The target is a helix-turn-helix transcriptional regulator from Listeria.

Target sequence: MNKELMNLVGERKYTEIAKNLSISANYFGLIVTGKRTPSLEVAKEISDYFNSTVEELFFNHKSDEKTQKLTKIGGM

Starting nanobody binder, numbered sequentially along its chain: EVQLVESGGGLVQPGGSLRLSCAASGRTSSFNNVGWFRQAPGKGRELVASIRISSGSTYYPDSVEGRFTISRDNAKRMVYLQMNSLRAEDTAVYYCAADLRIAGDDYEVYWGQGTQVTVSS

This is the structural model for those sequences.
Amino acid sequence: MNKELMNLVGERKYTEIAKNLSISANYFGLIVTGKRTPSLEVAKEISDYFNSTVEELFFNHKSDEKTQKLTKIGGM
Amino acid sequence: EVQLVESGGGLVQPGGSLRLSCAASGRTSSFNNVGWFRQAPGKGRELVASIRISSGSTYYPDSVEGRFTISRDNAKRMVYLQMNSLRAEDTAVYYCAADLRIAGDDYEVYWGQGTQVTVSS
Repeated sequence: MNKELMNLVGERKYTEIAKNLSISANYFGLIVTGKRTPSLEVAKEISDYFNSTVEELFFNHKSDEKTQKLTKIGGM
Repeated sequence: EVQLVESGGGLVQPGGSLRLSCAASGRTSSFNNVGWFRQAPGKGRELVASIRISSGSTYYPDSVEGRFTISRDNAKRMVYLQMNSLRAEDTAVYYCAADLRIAGDDYEVYWGQGTQVTVSS
């Protein structure tokens, strides 16, 4: 679960946001729930859309280990 | 496991040049994109250059277009950022990052620890 991204989404529909990002609503929902990690290109697009940064949304939280675990280093 | 280590940062005068290096180890043959991000004091990380490994296609934002060039040496597992015509606003910590596709549209992203670039008179 990506809490920072979920908070930025708020009440907005995934379909509306995903349309502006040129990705599917299902894929965007998987990113928000932490079930998928986007490529650097998509992560930047999401961050720009919310006037935020890749670090804040995907890399460097207070729960930084969660964001790093979502991006994973090495195999599992 | 993938590791990225940046080097080549330092102090340089406005108008000067620096070349940053990113050394990669581990499963680097699966890299999809490699990019350079920078983080100025009080700001978030912004992308300043990327290269798609399969095609060699590059991207630069307007703020660095014509001044920065990303390149790669796959045999040495190296990616470089040539920075020319440096300005004070280019002062930042520069990070190398790489993504790997693990399944479908799911990726892993790896970051280095950063190298400081300071452009000052």

All structures and binding effects here are computed rather than measured, and only experiments could confirm them.

What does V34→L + I53→S do to the starting binder? These residues lie in its CDR1 and CDR2 loops, and their contacts are unknown because the starting design cannot be placed reliably on the target.

Result: The pair is predicted to be harmless but brings no gain. Placement remains uncertain, and the starting design is kept.

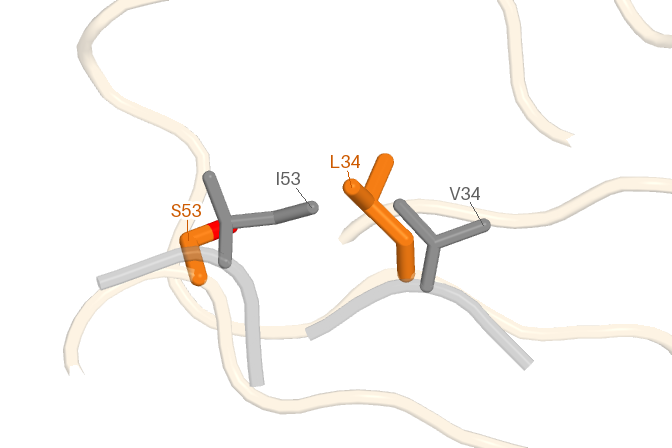
V34→L + I53→S, with no target residue near enough to draw; close-ups show old side chains in gray, new ones in orange and target residues in blue. These views use one predicted model apiece and draw its polar contacts as dashes; the text goes by what most predictions agree on, which may be fewer bonds.

How about N33→G + D106→G, which removes side chains from CDR1 and CDR3? Neither has a known partner yet.

Result: This comes out behind the starting design in the prediction. Glycines may loosen the loops, but there is no dependable pose to explain the setback.

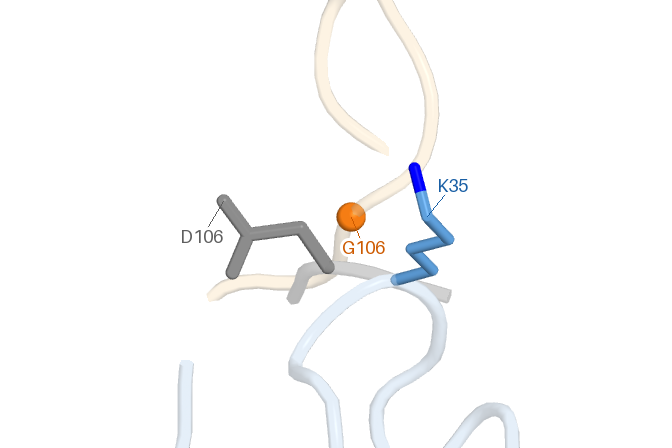
D106→G near target K35, with the old binder laid onto the new pose.

What if the same loops take N33→R + D105→L, adding a positive charge and removing a negative one? The original contacts are again unknown.

Result: The calculation disfavors the pair, and the binder still finds no convincing position that could show why. The starting design stays.

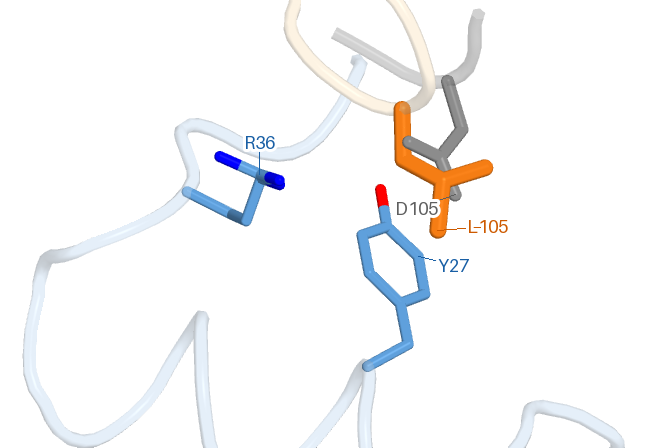
D105→L beside target Y27 and R36.

What happens with N32→S + V109→Y? This shortens a CDR1 side chain and puts an aromatic ring in CDR3, at positions with no established contacts.

Result: The design comes out far ahead in the prediction, and both substitutions are carried forward. The binder now has a defined pose, with Y109 resting against target T37, P38, L40 and F59 and hydrogen bonding to the P38 backbone. Binder S32 makes no lasting contact. A ring with a polar tip plausibly suits this largely nonpolar patch with its accessible backbone, although the round does not separate the two substitutions.

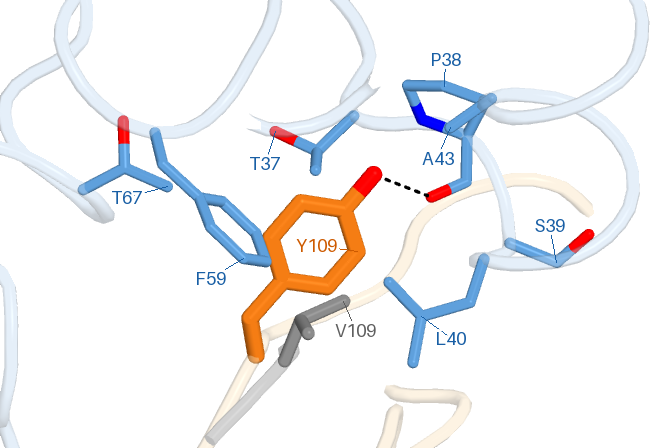
V109→Y among target T37, P38, L40 and F59.

Does S30→G + G104→D make a difference? Neither binder residue, in CDR1 and CDR3 respectively, consistently touches the target.

Result: The pair is predicted to be helpful and joins the best design so far, on which the next round builds. The new residues make no steady contact either, so contacts do not explain the gain. An effect on loop shape is possible.

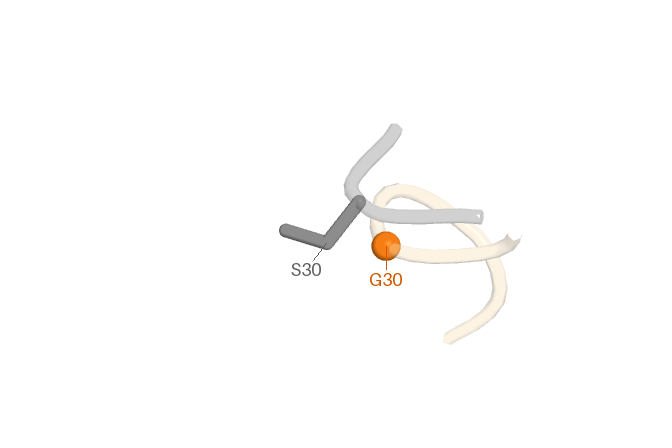
S30→G, with no target residue close enough to draw.

What comes of N33→G + Y109→H? Binder N33 only grazes target S39, L40 and E41, while Y109 covers target T37, P38, L40 and F59.

Result: The variant is disfavored by the calculation and dropped. G33 has no stable contact, and H109 keeps the backbone hydrogen bond but stops packing against target P38 and F59. The pose shifts, with binder R45 replacing binder F37 against F59. The smaller, more polar ring probably covers this patch less well.

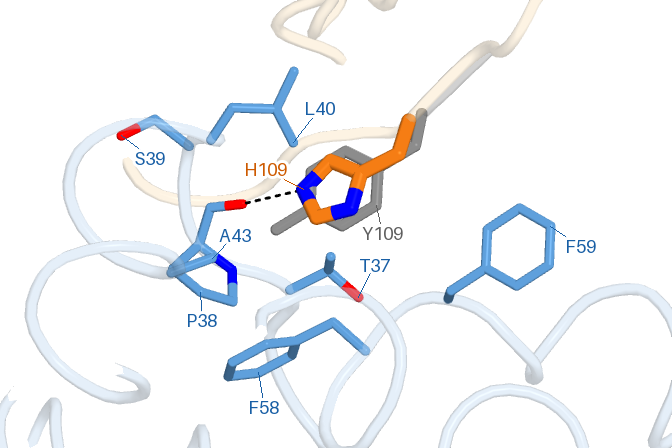
Y109→H with target T37, P38, L40 and F59.

How does R52→Q + Y109→S fare? In CDR2, R52 forms a salt bridge with target E41, and Y109 occupies the patch around target L40.

Result: It falls far behind the best design so far in the prediction, and the binder can no longer be placed with confidence. Losing both a complementary charge and a broad ring is a likely cause.

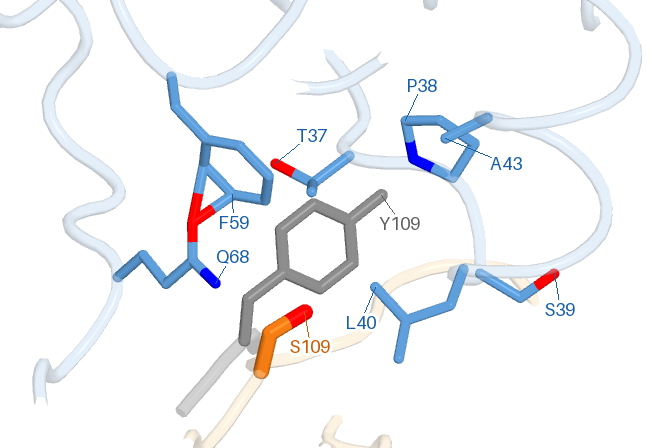
Y109→S near target P38, L40 and F59.

And D99→P + Y109→W, both in CDR3? D99 lies against target S39 and L40 and hydrogen bonds to the L40 backbone, while Y109 bonds to the backbone of target P38.

Result: The calculation strongly disfavors them. W109 retains the P38 bond and contact with target L40 and F59, but P99 merely brushes L40. The binder moves, losing its L47 packing and Y59 hydrogen bond to target K44. Proline cannot supply aspartate's side-chain hydrogen bond, and tryptophan's bulk may contribute to the shift.

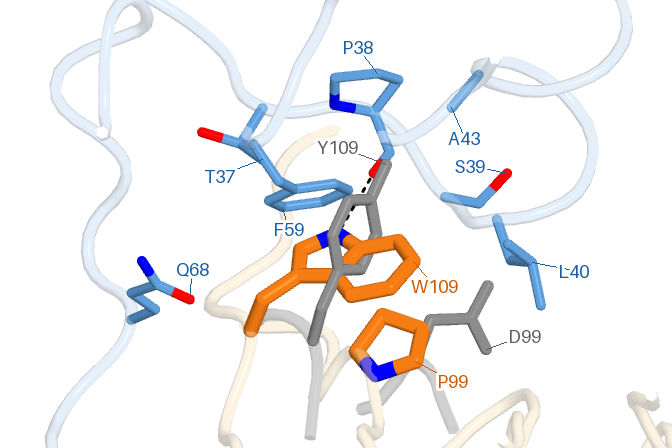
D99→P + Y109→W beside target P38, S39, L40 and F59.

What is the effect of Y59→Q + D99→V? Binder Y59, in CDR2, both leans on and hydrogen bonds to target K44, while D99 engages target S39 and L40.

Result: The pair is predicted to be very harmful. Q59 loses steady contact, V99 hardly reaches target L40, and binder L47 leaves K44. Binder Y109 stops packing against target P38. New hydrogen bonds appear, from binder N33 to target E41 and from Y109 to the target backbone at S39 and L40, but they apparently cannot offset the losses.

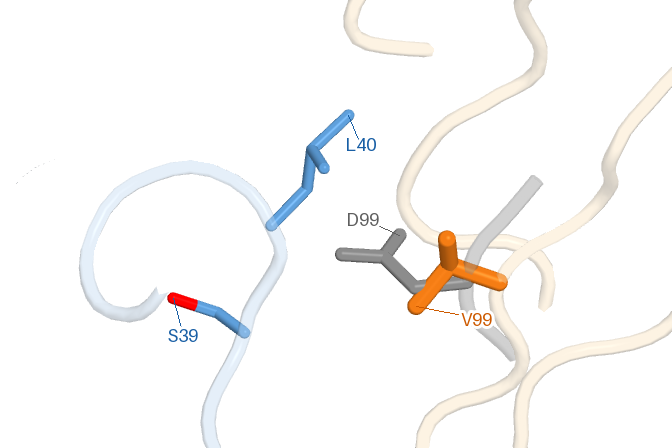
D99→V next to target S39 and L40.

What do the larger side chains of N33→H + D106→E do? N33 skims target S39, L40 and E41, and D106 rests on target R36 while hydrogen bonding to the target's T37 backbone.

Result: The design comes out behind in the prediction. H33 packs against target L40 and E41, and E106 keeps the aspartate's interactions while adding packing on T37. The contacts do not explain the decline, and touching more of the target is evidently no guarantee of improvement.

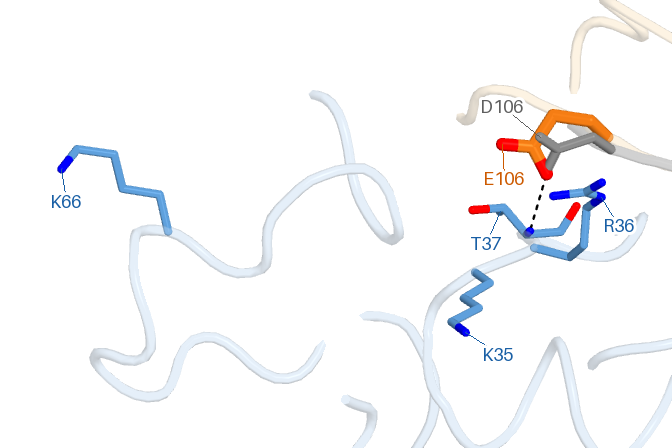
D106→E with target K35, R36 and T37.

What about shifting the charge of CDR3 with D99→N + Y109→R? Both original residues touch target L40 and hydrogen bond to the target backbone.

Result: This is heavily disfavored by the calculation, and no reliable pose remains. Arginine probably suits the nonpolar patch poorly, and asparagine may be a weaker hydrogen bond acceptor than the charged aspartate.

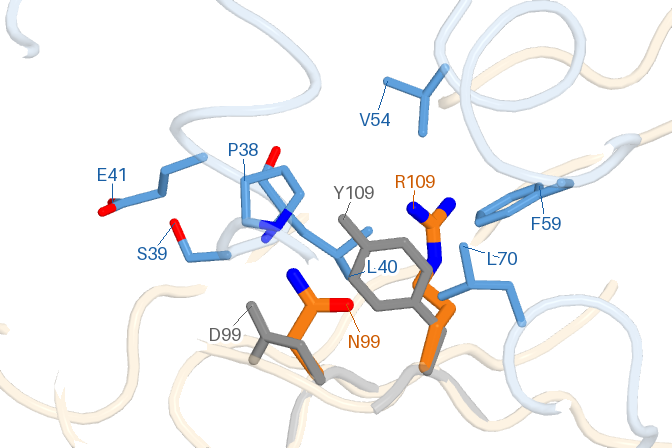
D99→N + Y109→R laid onto the earlier design's pose, near target P38, S39, L40 and F59.

What if two CDR3 tyrosines become aliphatic, as in Y107→I + Y109→L? Y107 lies along target T37, P38 and S39, pairing backbone to backbone with T37, and Y109 extends the contact to target L40 and F59.

Result: The prediction puts this variant far behind, with its placement uncertain. Hydrophobic character alone seems insufficient, perhaps because flat rings and the Y109 hydrogen bond help seat the loop.

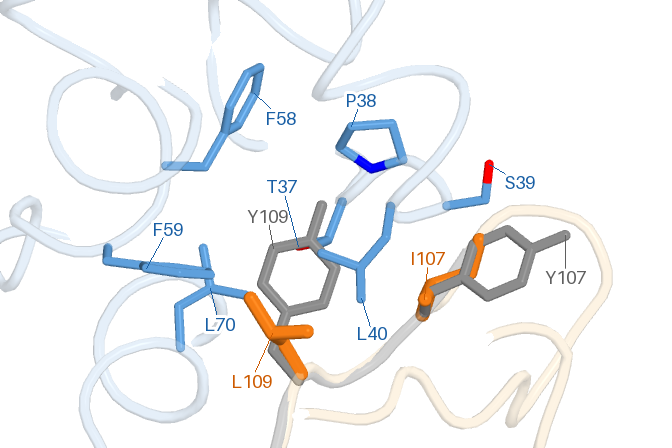
Y107→I + Y109→L laid onto the earlier design's pose, by target T37, P38, S39, L40 and F59.

What follows from relocating an arginine through N33→R + R52→S? N33 lightly touches target S39, L40 and E41, while R52 pairs with the charge of E41.

Result: The move is predicted to be harmful. S52 has no steady partner, and R33 only grazes L40 and E41. The salt bridge is not replaced, suggesting that the position of the positive charge matters.

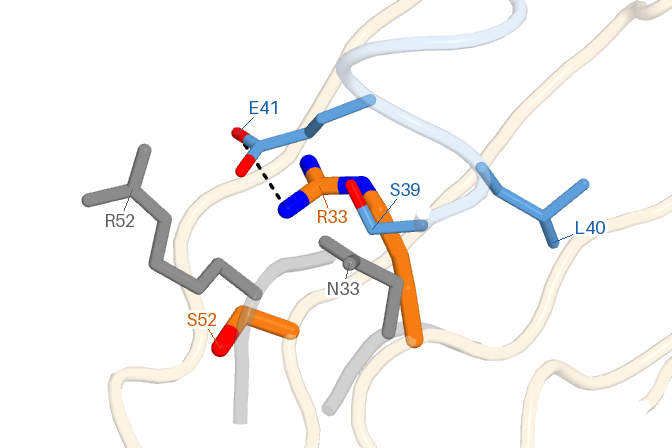
N33→R + R52→S near target S39, L40 and E41.

How does the binder respond to R52→P + D105→V? R52 bridges to target E41. D105 forms a salt bridge with target R36, and meets target Y27 through packing and a hydrogen bond from its own backbone.

Result: It comes out far behind in the prediction. V105 preserves the Y27 interactions, but both salt bridges disappear and the pose changes. The lost charge pairing probably matters, and proline may also distort CDR2.

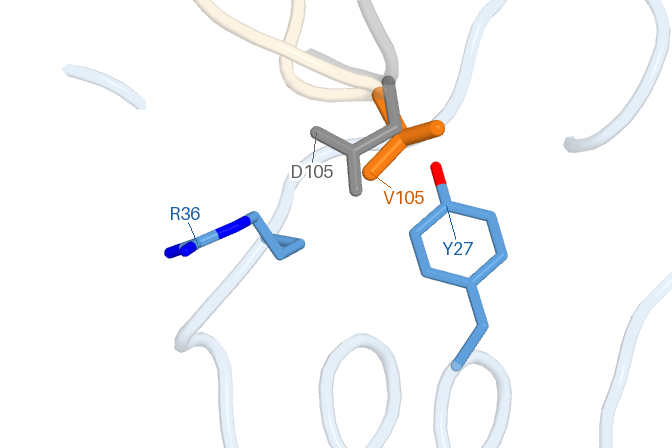
D105→V beside target Y27 and R36.

Where does N33→E + D105→A lead? N33 sits at the edge of target S39, L40 and E41, and D105 engages target Y27 and R36.

Result: The calculation strongly disfavors it. E33 packs against L40, and A105 holds Y27 but loses the R36 salt bridge. The binder shifts, and its Y59 no longer hydrogen bonds to target K44. Repulsion between the new glutamate and target E41 may compound the loss.

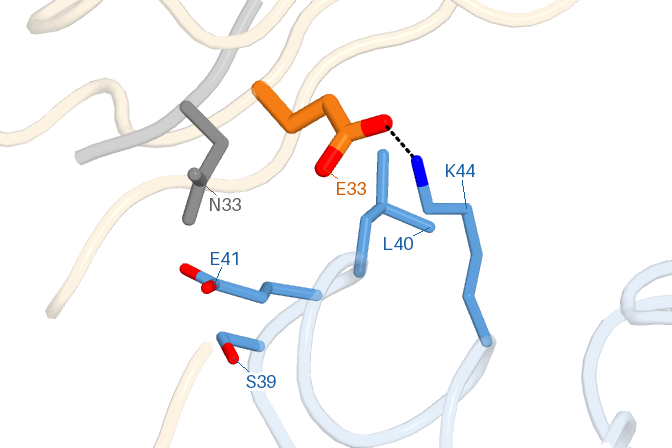
N33→E near target S39, L40, E41 and K44.

What happens when N33→D + Y107→E adds two acids? N33 is close to target E41, and Y107 lines target T37, P38 and S39.

Result: The substitutions are predicted to be very harmful, leaving no trustworthy pose. Plausibly, D33 repels target E41 while E107 lacks the ring's packing surface.

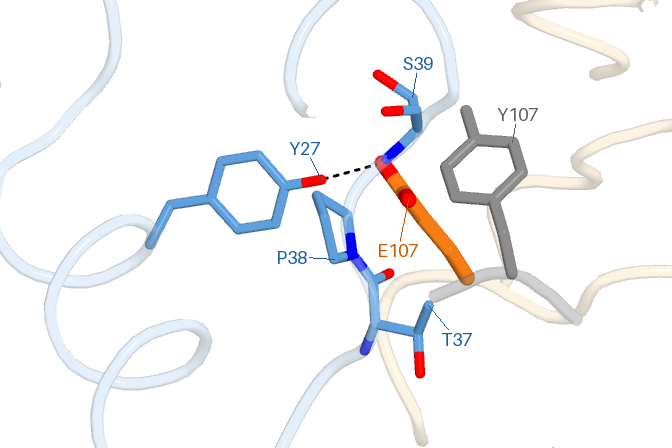
Y107→E with target Y27, T37, P38 and S39.

What about R52→D + D99→E? The first reverses the charge paired with target E41, and the second lengthens the acid lying on target S39 and L40.

Result: This design lands far behind in the prediction. D52 loses the salt bridge, and E99 keeps the L40 backbone bond but packs only against S39. Binder F37 leaves target V54, and the hydrogen bonds from binder R45 to target E55 and binder Y59 to target K44 vanish. Charge repulsion and the longer acid may together unsettle the wider interface.

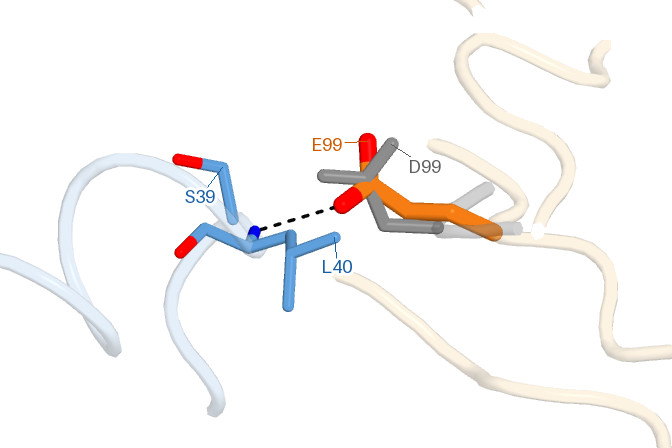
D99→E beside target S39 and L40.

How does Y59→P + D105→F compare with the best design so far? Y59 holds target K44, and D105 meets target Y27 and R36.

Result: It is disfavored by the calculation. P59 loses K44, F105 keeps the Y27 interactions without the salt bridge, and the pose moves. An aromatic neighbor for Y27 apparently does not make up for the missing contacts.

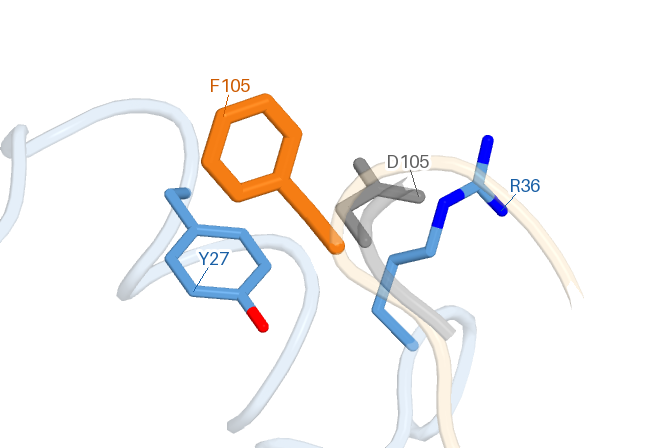
D105→F next to target Y27 and R36.

The best design overall comes from the fifth round and carries S30→G + N32→S + G104→D + V109→Y. It is far ahead of the start in the prediction, with moderate confidence in its modelled interface.

Final sequence: EVQLVESGGGLVQPGGSLRLSCAASGRTSGFSNVGWFRQAPGKGRELVASIRISSGSTYYPDSVEGRFTISRDNAKRMVYLQMNSLRAEDTAVYYCAADLRIADDDYEYYWGQGTQVTVSS

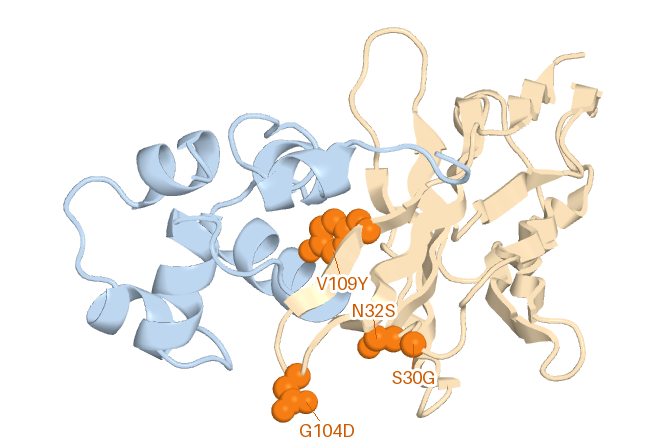
The whole final complex, with the target pale blue, the binder pale orange and side chains that differ from the start as orange spheres.

What does this target want from a binder? The predictions favor a CDR3 that follows the target from R36 to L40, with tyrosines at binder positions 107 and 109 for broad packing and aspartates at 99 and 106 for hydrogen bonds to the target backbone. They also favor matched charges, with binder R52 facing target E41 and binder D105 facing target R36. Around this core, binder Y59 and L47 meet target K44, while framework residues F37, R45 and W111 together cover target V54, E55 and F59.

Because substitutions come in pairs, individual preferences remain inferences. The predictions argue against replacing Y109 or D99, even with similar residues, against giving up either salt bridge, and against putting an acid at binder position 33 or 52, near target E41.